Design review: an antibody Fv against a Caulobacteraceae response regulator

Target sequence: MRIPSILVIEDEALVALDLEFTLEEMGWSVAGSLGGVGQALAWLDREPCPDAALLDVNLGGETVFPVAKALAARRIPFAFATGYADMVARSDFSAAPTLIKPVDRDLLKQVLDGLLGKPAGAA

Starting Fv, heavy and light chains: VH: QVQLQQSGAELVKPGASVKLSCTPSGFTILFHDMQWVKQRPEQGLEWIGRILPLTGNTKYDPKFQGKATITADTSSNTAYLQLSSLTSEDTAVYYCASYSIFNFFGPAMDYWGQGTTVTVSS VL: DIEMTQSPSSLGVSVGEKVTMSCKSSQNLYNPALEQNALAWYQQKPGQSPKLLIYWASNRFSGVPDRFTGTGSGTDFTLTISSVKAEDLAVYYCQQYKSSPHTFGAGTKLELK

Structure prediction before any mutation:
Amino acid sequence: MRIPSILVIEDEALVALDLEFTLEEMGWSVAGSLGGVGQALAWLDREPCPDAALLDVNLGGETVFPVAKALAARRIPFAFATGYADMVARSDFSAAPTLIKPVDRDLLKQVLDGLLGKPAGAA
Amino acid sequence: QVQLQQSGAELVKPGASVKLSCTPSGFTILFHDMQWVKQRPEQGLEWIGRILPLTGNTKYDPKFQGKATITADTSSNTAYLQLSSLTSEDTAVYYCASYSIFNFFGPAMDYWGQGTTVTVSS
Amino acid sequence: DIEMTQSPSSLGVSVGEKVTMSCKSSQNLYNPALEQNALAWYQQKPGQSPKLLIYWASNRFSGVPDRFTGTGSGTDFTLTISSVKAEDLAVYYCQQYKSSPHTFGAGTKLELK
Repeated sequence: MRIPSILVIEDEALVALDLEFTLEEMGWSVAGSLGGVGQALAWLDREPCPDAALLDVNLGGETVFPVAKALAARRIPFAFATGYADMVARSDFSAAPTLIKPVDRDLLKQVLDGLLGKPAGAA
Repeated sequence: QVQLQQSGAELVKPGASVKLSCTPSGFTILFHDMQWVKQRPEQGLEWIGRILPLTGNTKYDPKFQGKATITADTSSNTAYLQLSSLTSEDTAVYYCASYSIFNFFGPAMDYWGQGTTVTVSS
Repeated sequence: DIEMTQSPSSLGVSVGEKVTMSCKSSQNLYNPALEQNALAWYQQKPGQSPKLLIYWASNRFSGVPDRFTGTGSGTDFTLTISSVKAEDLAVYYCQQYKSSPHTFGAGTKLELK
């Protein structure tokens, strides 16, 4: 069984490290952990597609939405994990899964399973 | 097959309130946008509103503000529609419908309940 | 609110005919981030719940026969049935999901001549 890979977009270093540790405990491989929009877009152009992505909305004064668009174009499932849920609700990505920080571990696991297509639709 | 199971028909008097329920089999409502739709024969389908239990966020059509209250209880895996101050205009079939927030379909509703008939009569 | 206008309100057809029905929105339904138009088509047969036919204006839902085609963009959308079967006799609704409230059109009833 292949280990699922995930791209993490988070500009706060300590938050990113905690998230990487949590994801690895849950059996994910962190394919990349990036803090900026330009870095993420370049990464997506040169690296194999991850199985999913987890995005914080605010990346040091810019928003992650260009990365979300690039992920959608590549059909890579993603969720937001953010303190800025209102920004997602007003965006073109309002239907995307959104977790409000601080993220509950059991809820994160369920969202990650959903991104891999494990909800009732798979049955 | 996976369906949204709705509560039974209601015969109620004007001015009363009624609370309709919608319980899926085979999935949790937590990750479904749970929606309610009214249908009178001559008016077709009317979107009432929605709740996403994951966030608790609700939205309503302004026509149903004050008339409809949508809630969800994740422990019983059930969404609810409460209709207050009933009049003859509220006589209709009420559908629950949903989509998974993980579906590529976007907000298009691929799950529908069987409908609940509410009849308001004196 | 985005108003959805369907025409005609009813349409009489013979089995085997090509059928076209219209759905127009008062506002542009294009989502530039997803590069999709936020419009769905539903089929409702007498005594049944609606069933999803088309999502994002042109994508057939699983199990929907290929005689059903959704086209259009922006504010003008069309559902076409290339060769009507008796089982297609229903009311067809469009719905926009660009912005809340997610409004339906009034429906087009397809019935036999």

The site on this response regulator combines helix residues (including K69, A72, L107, Q110, V111, G114 and L115), strand residues F78, T98 and I100, and loop residues including R75 and D92 through P97. At the start, the heavy chain covers the largely nonpolar surface from target A95 to L115, while light-chain CDR-L1 meets target D92 and F93.

Every structure and effect here comes from prediction, with no experimental confirmation. Numbering is sequential along each chain. Each step is compared with the template, the best design up to that point.

Step 1. Per the prediction, heavy-chain I101N with P107L appears to compromise binding severely. In the template, these CDR-H3 residues rest against target P97 and A95, respectively, and the variant cannot be placed reliably. A polar asparagine is plausibly a poor partner for the ring of P97, but the swaps are not tested separately. The template stays.

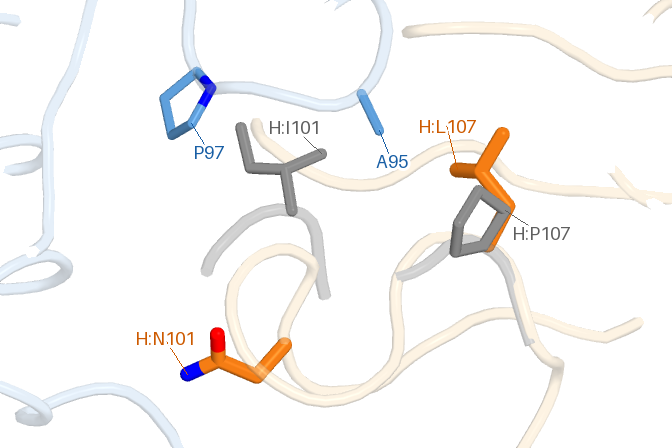
Heavy-chain I101N and P107L laid onto the earlier pose by target A95 and P97, with old side chains gray, new ones orange and target residues blue. Only one of the repeated predictions is pictured each time, with dashes for its possible hydrogen bonds; a bond that most other predictions lack is treated as absent in the text.

Step 2. Here's my read on heavy-chain L30Y, F31R and F102L: probably a large loss in affinity. Heavy-chain L30 only grazes target L107 and Q110, but F31 lies against L107, Q110 and V111, and F102 covers P97, V111, G114 and L115. No dependable pose emerges. Trading one ring for a charge and the other for a smaller side chain may strip this hydrophobic patch of its cover. None is kept.

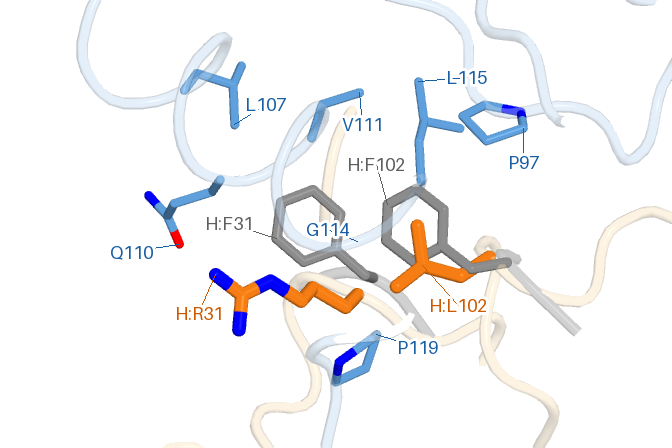
Heavy-chain F102L and F31R laid onto the earlier pose by target P97, L107, V111 and L115.

Step 3. The heavy-chain L30Y and P107K variant is predicted to bind the target far worse. Its position on the target is unresolved. Lysine brings a charge to where proline met the methyl group of target A95, and tyrosine adds bulk at the rim by target L107 and Q110. Either could be responsible, and both are dropped.

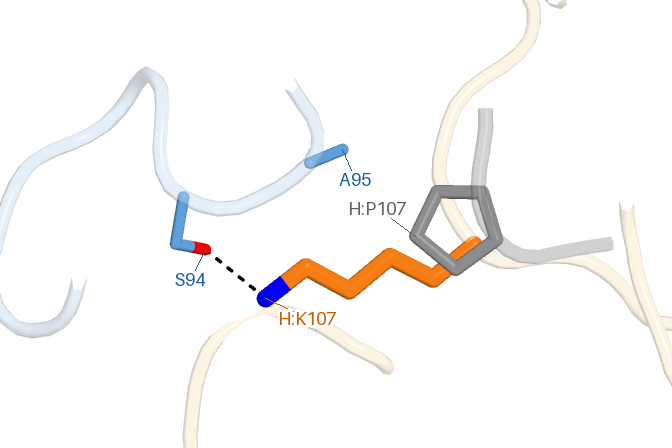
Heavy-chain P107K near target S94 and A95.

Step 4. Here heavy-chain F102Y and Y111R with light-chain P32I lower predicted binding sharply. No reliable complex is found. Heavy-chain Y111 has no lasting contact, and light-chain P32 only brushes target K69 and D92. That makes F102Y the natural suspect, since its added hydroxyl may be hard to accommodate among target P97, V111 and L115. The template is unchanged.

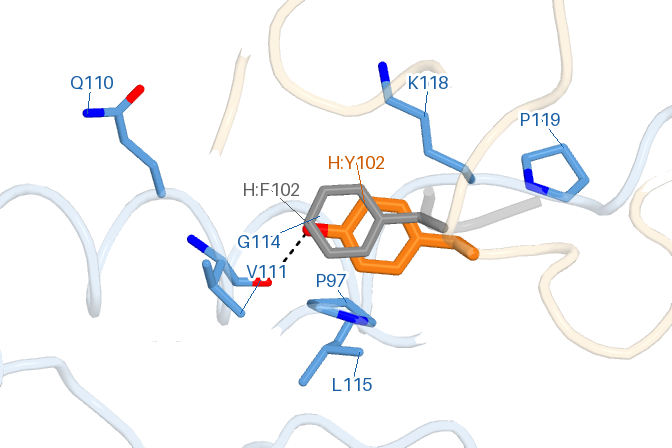
Heavy-chain F102Y near target P97, V111, G114 and L115.

Step 5. Heavy-chain F27P, L30S and L54P are a predicted regression from the template. Position 27 is off the target before and after. Serine 30 gives up the light touch on target L107 and Q110, and proline 54 loses the leucine's contact with target L107. The pose moves, bringing heavy-chain F104 against target F78 and F105 against A72 and R75, apparently without making up the loss. The swaps are discarded.

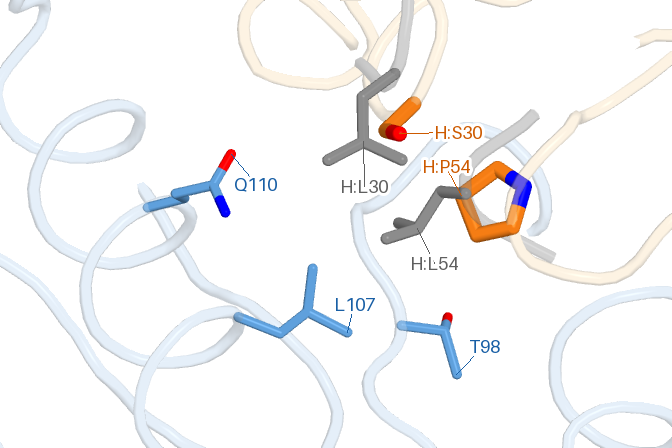
Heavy-chain L54P and L30S near target T98, L107 and Q110.

Step 6. The verdict on light-chain A33I with L34V is reduced binding, as modelled. Isoleucine keeps the alanine's contacts with target D92 and F93 and adds K69, but the shorter valine leaves F93 and only skims R75. As the binder shifts, light-chain N31 loses its hydrogen bond to the target D92 backbone, and heavy-chain P107 leaves target A95. The original pair seems to seat this loop better, and it stays.

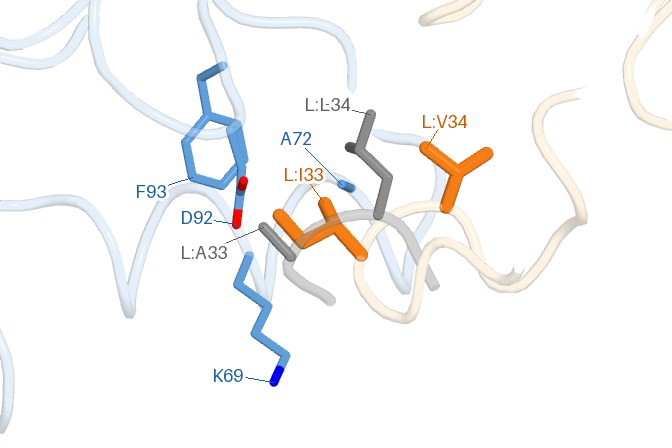
Light-chain A33I and L34V near target K69, A72, D92 and F93.

Step 7. Per the prediction, heavy-chain L30Y, T55I and F102L appear to weaken binding greatly. The variant has no trustworthy pose. T55 only brushes target T98, whereas F102 spans the surface from target P97 to L115, which leucine may not fill. L30Y again accompanies F102L, so their effects remain entangled. Nothing carries forward.

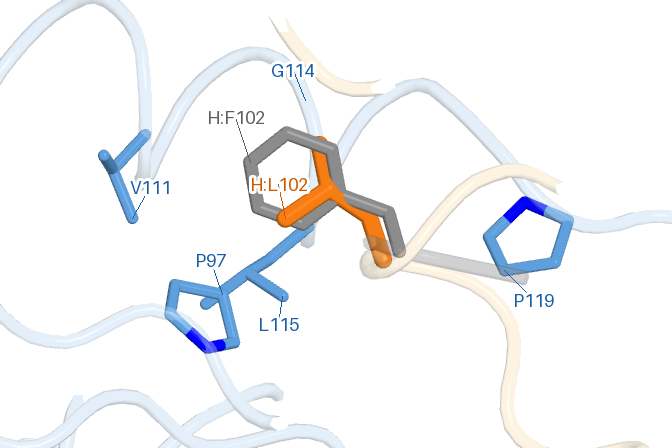
Heavy-chain F102L near target P97, V111, G114 and L115.

Step 8. My read on heavy-chain F27N with light-chain A33P: probably a steep drop in affinity. The binding arrangement becomes uncertain. Light-chain A33 sits against target D92 and F93, and proline could distort that loop. Heavy-chain F27 makes no regular contact but may support CDR-H1 from within. The template stands.

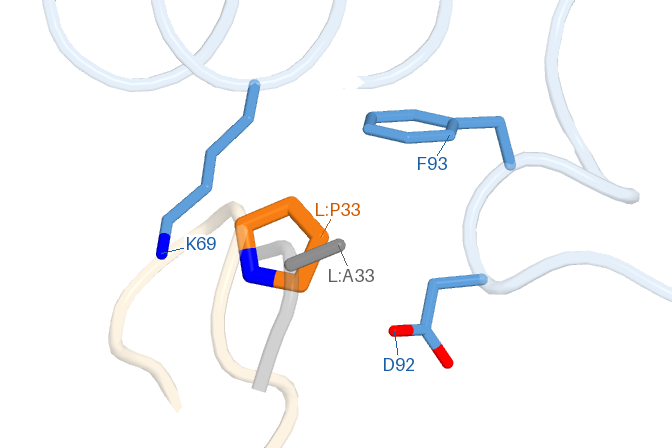
Light-chain A33P near target K69, D92 and F93.

Step 9. The variant with heavy-chain F102N and light-chain P32V probably binds far worse. It cannot be positioned with confidence. Light-chain P32 is marginal, beside target K69 and D92. The likelier cause is putting a small polar amide where a phenyl ring covered target P97, V111, G114 and L115. Neither swap is kept.

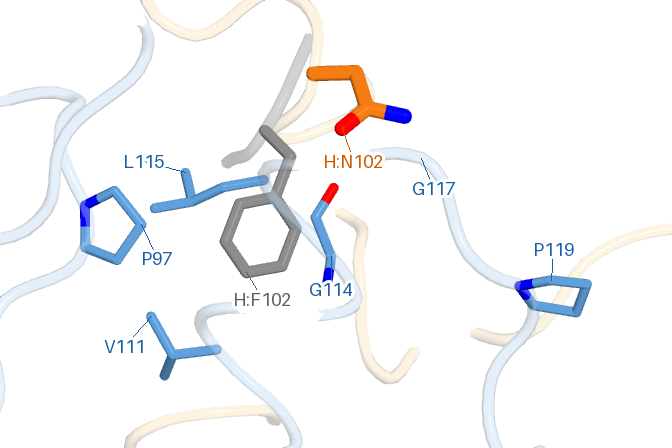
Heavy-chain F102N near target P97, V111, G114 and L115.

Step 10. Here heavy-chain I29V and T55N with light-chain P32D raise predicted binding. Heavy-chain position 29 stays off the target, while asparagine 55 brushes target I100 as well as T98. Light-chain D32, like the proline, only grazes target K69 and D92, with no salt bridge. Heavy-chain F104 gains contact with target P77. These small changes do not clearly explain the gain. All three swaps enter the template.

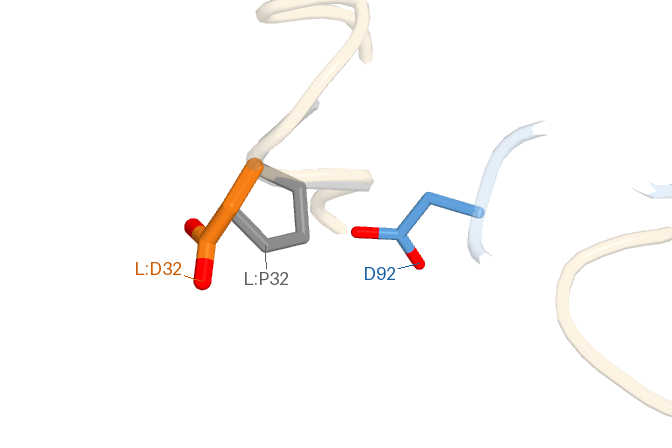
Light-chain P32D near target D92.

Step 11. Heavy-chain N55Q and T58I with light-chain F61Y are a predicted improvement on the template. Glutamine, one methylene longer than asparagine, turns a glancing contact into a hydrogen bond with target T98. Heavy-chain Y99 gains target A95, while F104 loses P77. The other two swapped positions stay clear of the target, so the hydrogen bond is the most direct explanation, though it is not isolated. All three carry forward.

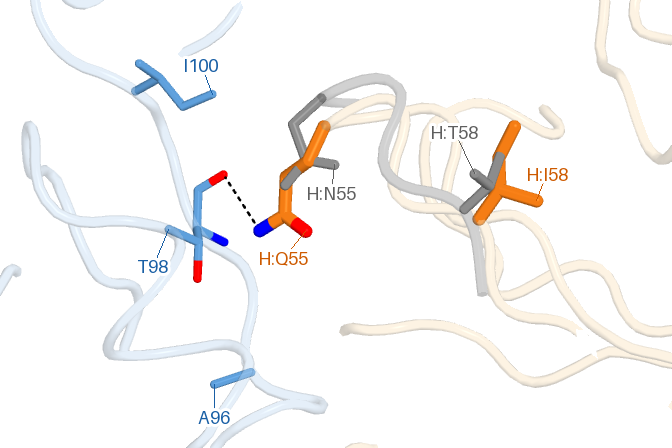
Heavy-chain N55Q and T58I near target A96, T98 and I100.

Step 12. The verdict on heavy-chain Q55N and F102Y with light-chain N31Y is greatly reduced binding, as computed. No credible pose remains. The swaps put at risk the Q55 hydrogen bond to target T98, the F102 fit between target P97 and L115, and the N31 hydrogen bond to the target D92 backbone. Blame cannot be apportioned, and the template holds.

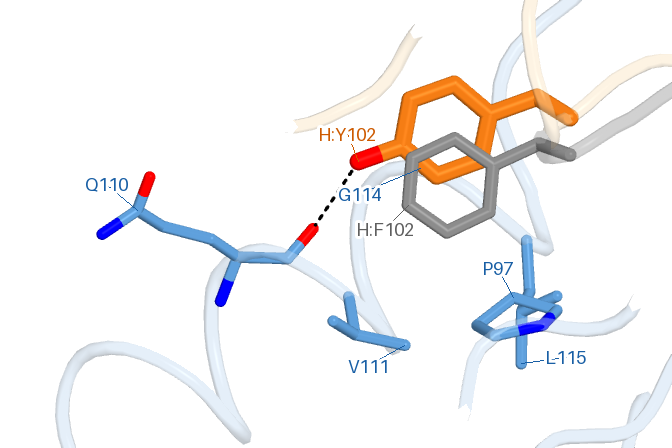
Heavy-chain F102Y near target P97, Q110, V111, G114 and L115.

Step 13. Per the prediction, heavy-chain F104I with light-chain N31R and E35F appears to compromise binding badly. Arginine keeps the backbone hydrogen bond to target D92 and adds a salt bridge. However, light-chain F35 trades the glutamate's salt bridge with target K69 for nonpolar contact with K69 and A73. Heavy-chain I104 loses the ring's contacts with target F78, A95, A96 and P97, while heavy-chain Y99 leaves target A95 and F105 leaves A72. The new charge pair seemingly cannot offset those losses, so the set is dropped.

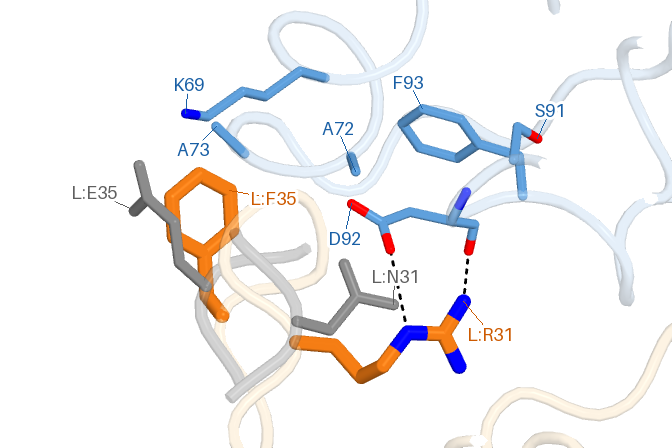
Light-chain N31R and E35F near target K69, A73, D92 and F93.

Step 14. My read on heavy-chain F105M with P107L: probably a gain in affinity. Methionine keeps the phenylalanine's contact with target R75 but releases A72, and leucine touches target A95 as lightly as proline did. The additions are in CDR-H2, where heavy-chain L54 now meets target P97 and T98, and Q55 hydrogen-bonds to the target A96 backbone. A more pliable CDR-H3 may let the neighboring loop settle. Both swaps join the template, and tolerance of P107L here points toward I101N as the problem in step 1.

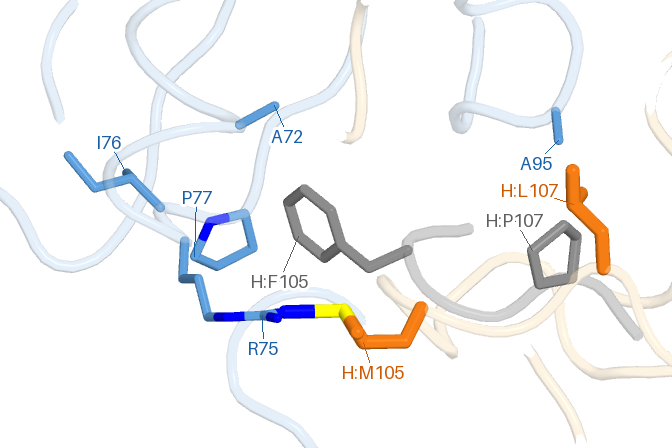
Heavy-chain F105M and P107L near target A72, R75, P77 and A95.

Step 15. The variant with heavy-chain L54F and F102Y and light-chain D32E is expected to bind far worse. Its placement is again unreliable. Light-chain D32 only skims target K69, but heavy-chain L54 fits against target P97, T98 and L107, next to the patch that F102 covers. Enlarging both heavy-chain residues may crowd their shared surface around P97. The template is retained.

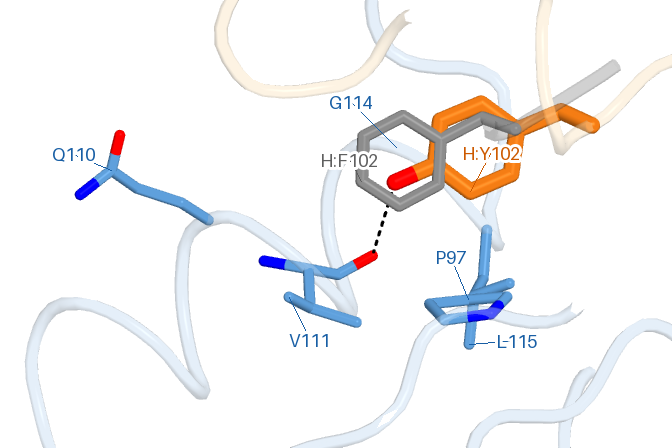
Heavy-chain F102Y near target P97, V111, G114 and L115.

Step 16. Here heavy-chain N57G with Y99L lowers predicted binding markedly. Their faint contacts, with target A89 and A95 respectively, vanish, and heavy-chain L54 loses target T98. That seems too little to explain so large a drop, and the original residues may help shape their loops. Both swaps are discarded.

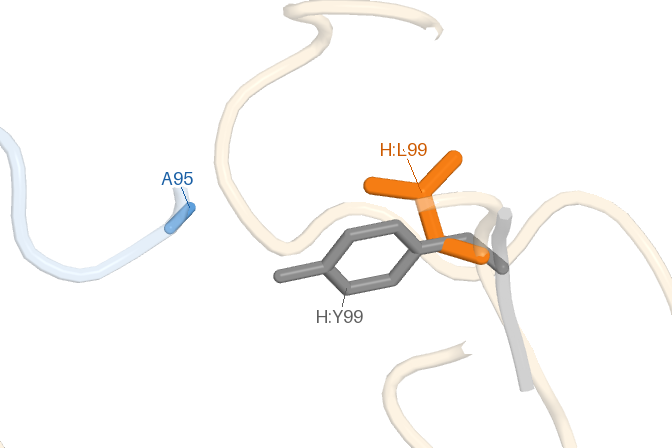
Heavy-chain Y99L near target A95.

Step 17. Heavy-chain F31L, F102W and L107E are a large predicted regression from the template. Leucine 31 keeps target Q110 and V111 but loses target L107. Tryptophan leaves P97, V111 and G114 and only grazes P77, L115, K118 and P119, suggesting it is too large for the phenylalanine's place. In the shifted pose, heavy-chain E107 meets target A95, heavy-chain L30 reaches target L107, and light-chain E35 forms a salt bridge with target K69. These gains do not appear to compensate, and the template stays.

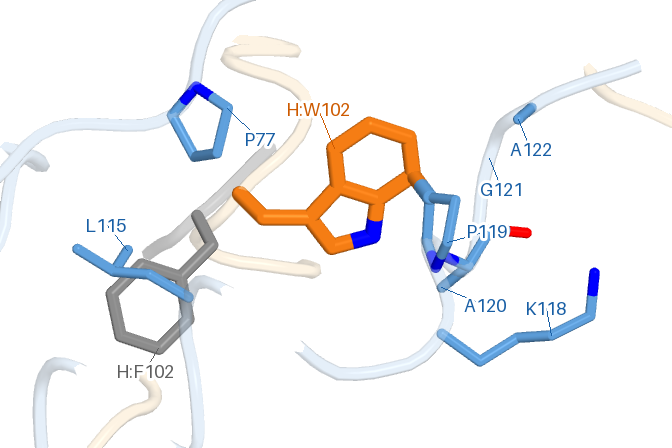
Heavy-chain F102W, with the old binder laid onto the new pose, near target P77, L115, K118 and P119.

The best design is the step 14 template, with a confidently modelled interface and far better predicted binding than the start. It carries heavy-chain I29V, T55Q, T58I, F105M and P107L, and light-chain P32D and F61Y.

Final Fv: VH: QVQLQQSGAELVKPGASVKLSCTPSGFTVLFHDMQWVKQRPEQGLEWIGRILPLQGNIKYDPKFQGKATITADTSSNTAYLQLSSLTSEDTAVYYCASYSIFNFMGLAMDYWGQGTTVTVSS VL: DIEMTQSPSSLGVSVGEKVTMSCKSSQNLYNDALEQNALAWYQQKPGQSPKLLIYWASNRYSGVPDRFTGTGSGTDFTLTISSVKAEDLAVYYCQQYKSSPHTFGAGTKLELK

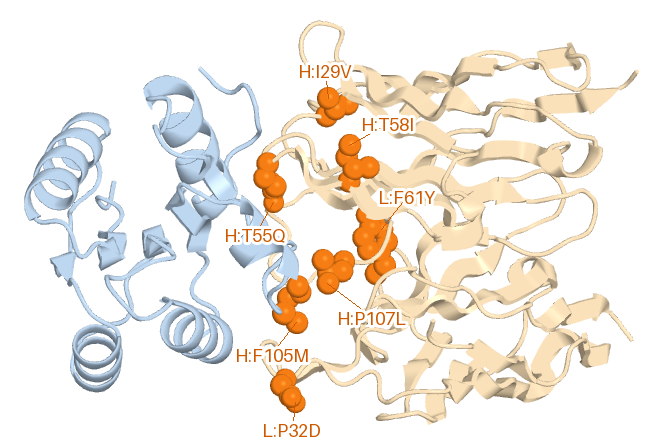
The final complex, with the target pale blue, the binder pale orange and side chains that differ from the start as orange spheres.

The predictions favor close hydrophobic cover of target P97, L107, V111, G114 and L115, supplied by heavy-chain F31, L54, I101 and F102. Phenylalanine at 102 has the strongest support: every variant with leucine, tyrosine, asparagine or tryptophan there fares far worse, although each also carries other swaps.

Around that core, they favor an aromatic ring at heavy-chain 104 against target F78, a flexible nonpolar methionine at 105 against target R75, and a glutamine at 55 that reaches the target A96 backbone and T98. On the light chain, a small alanine at 33 suits target D92 and F93.

They disfavor polar or charged replacements in the core, charges at heavy-chain 107, tyrosine at heavy-chain 30 and changes to heavy-chain N57 and Y99, all on the evidence of combined swaps. In these models, a salt bridge gained at the rim does not make up for aromatic contact lost at the center.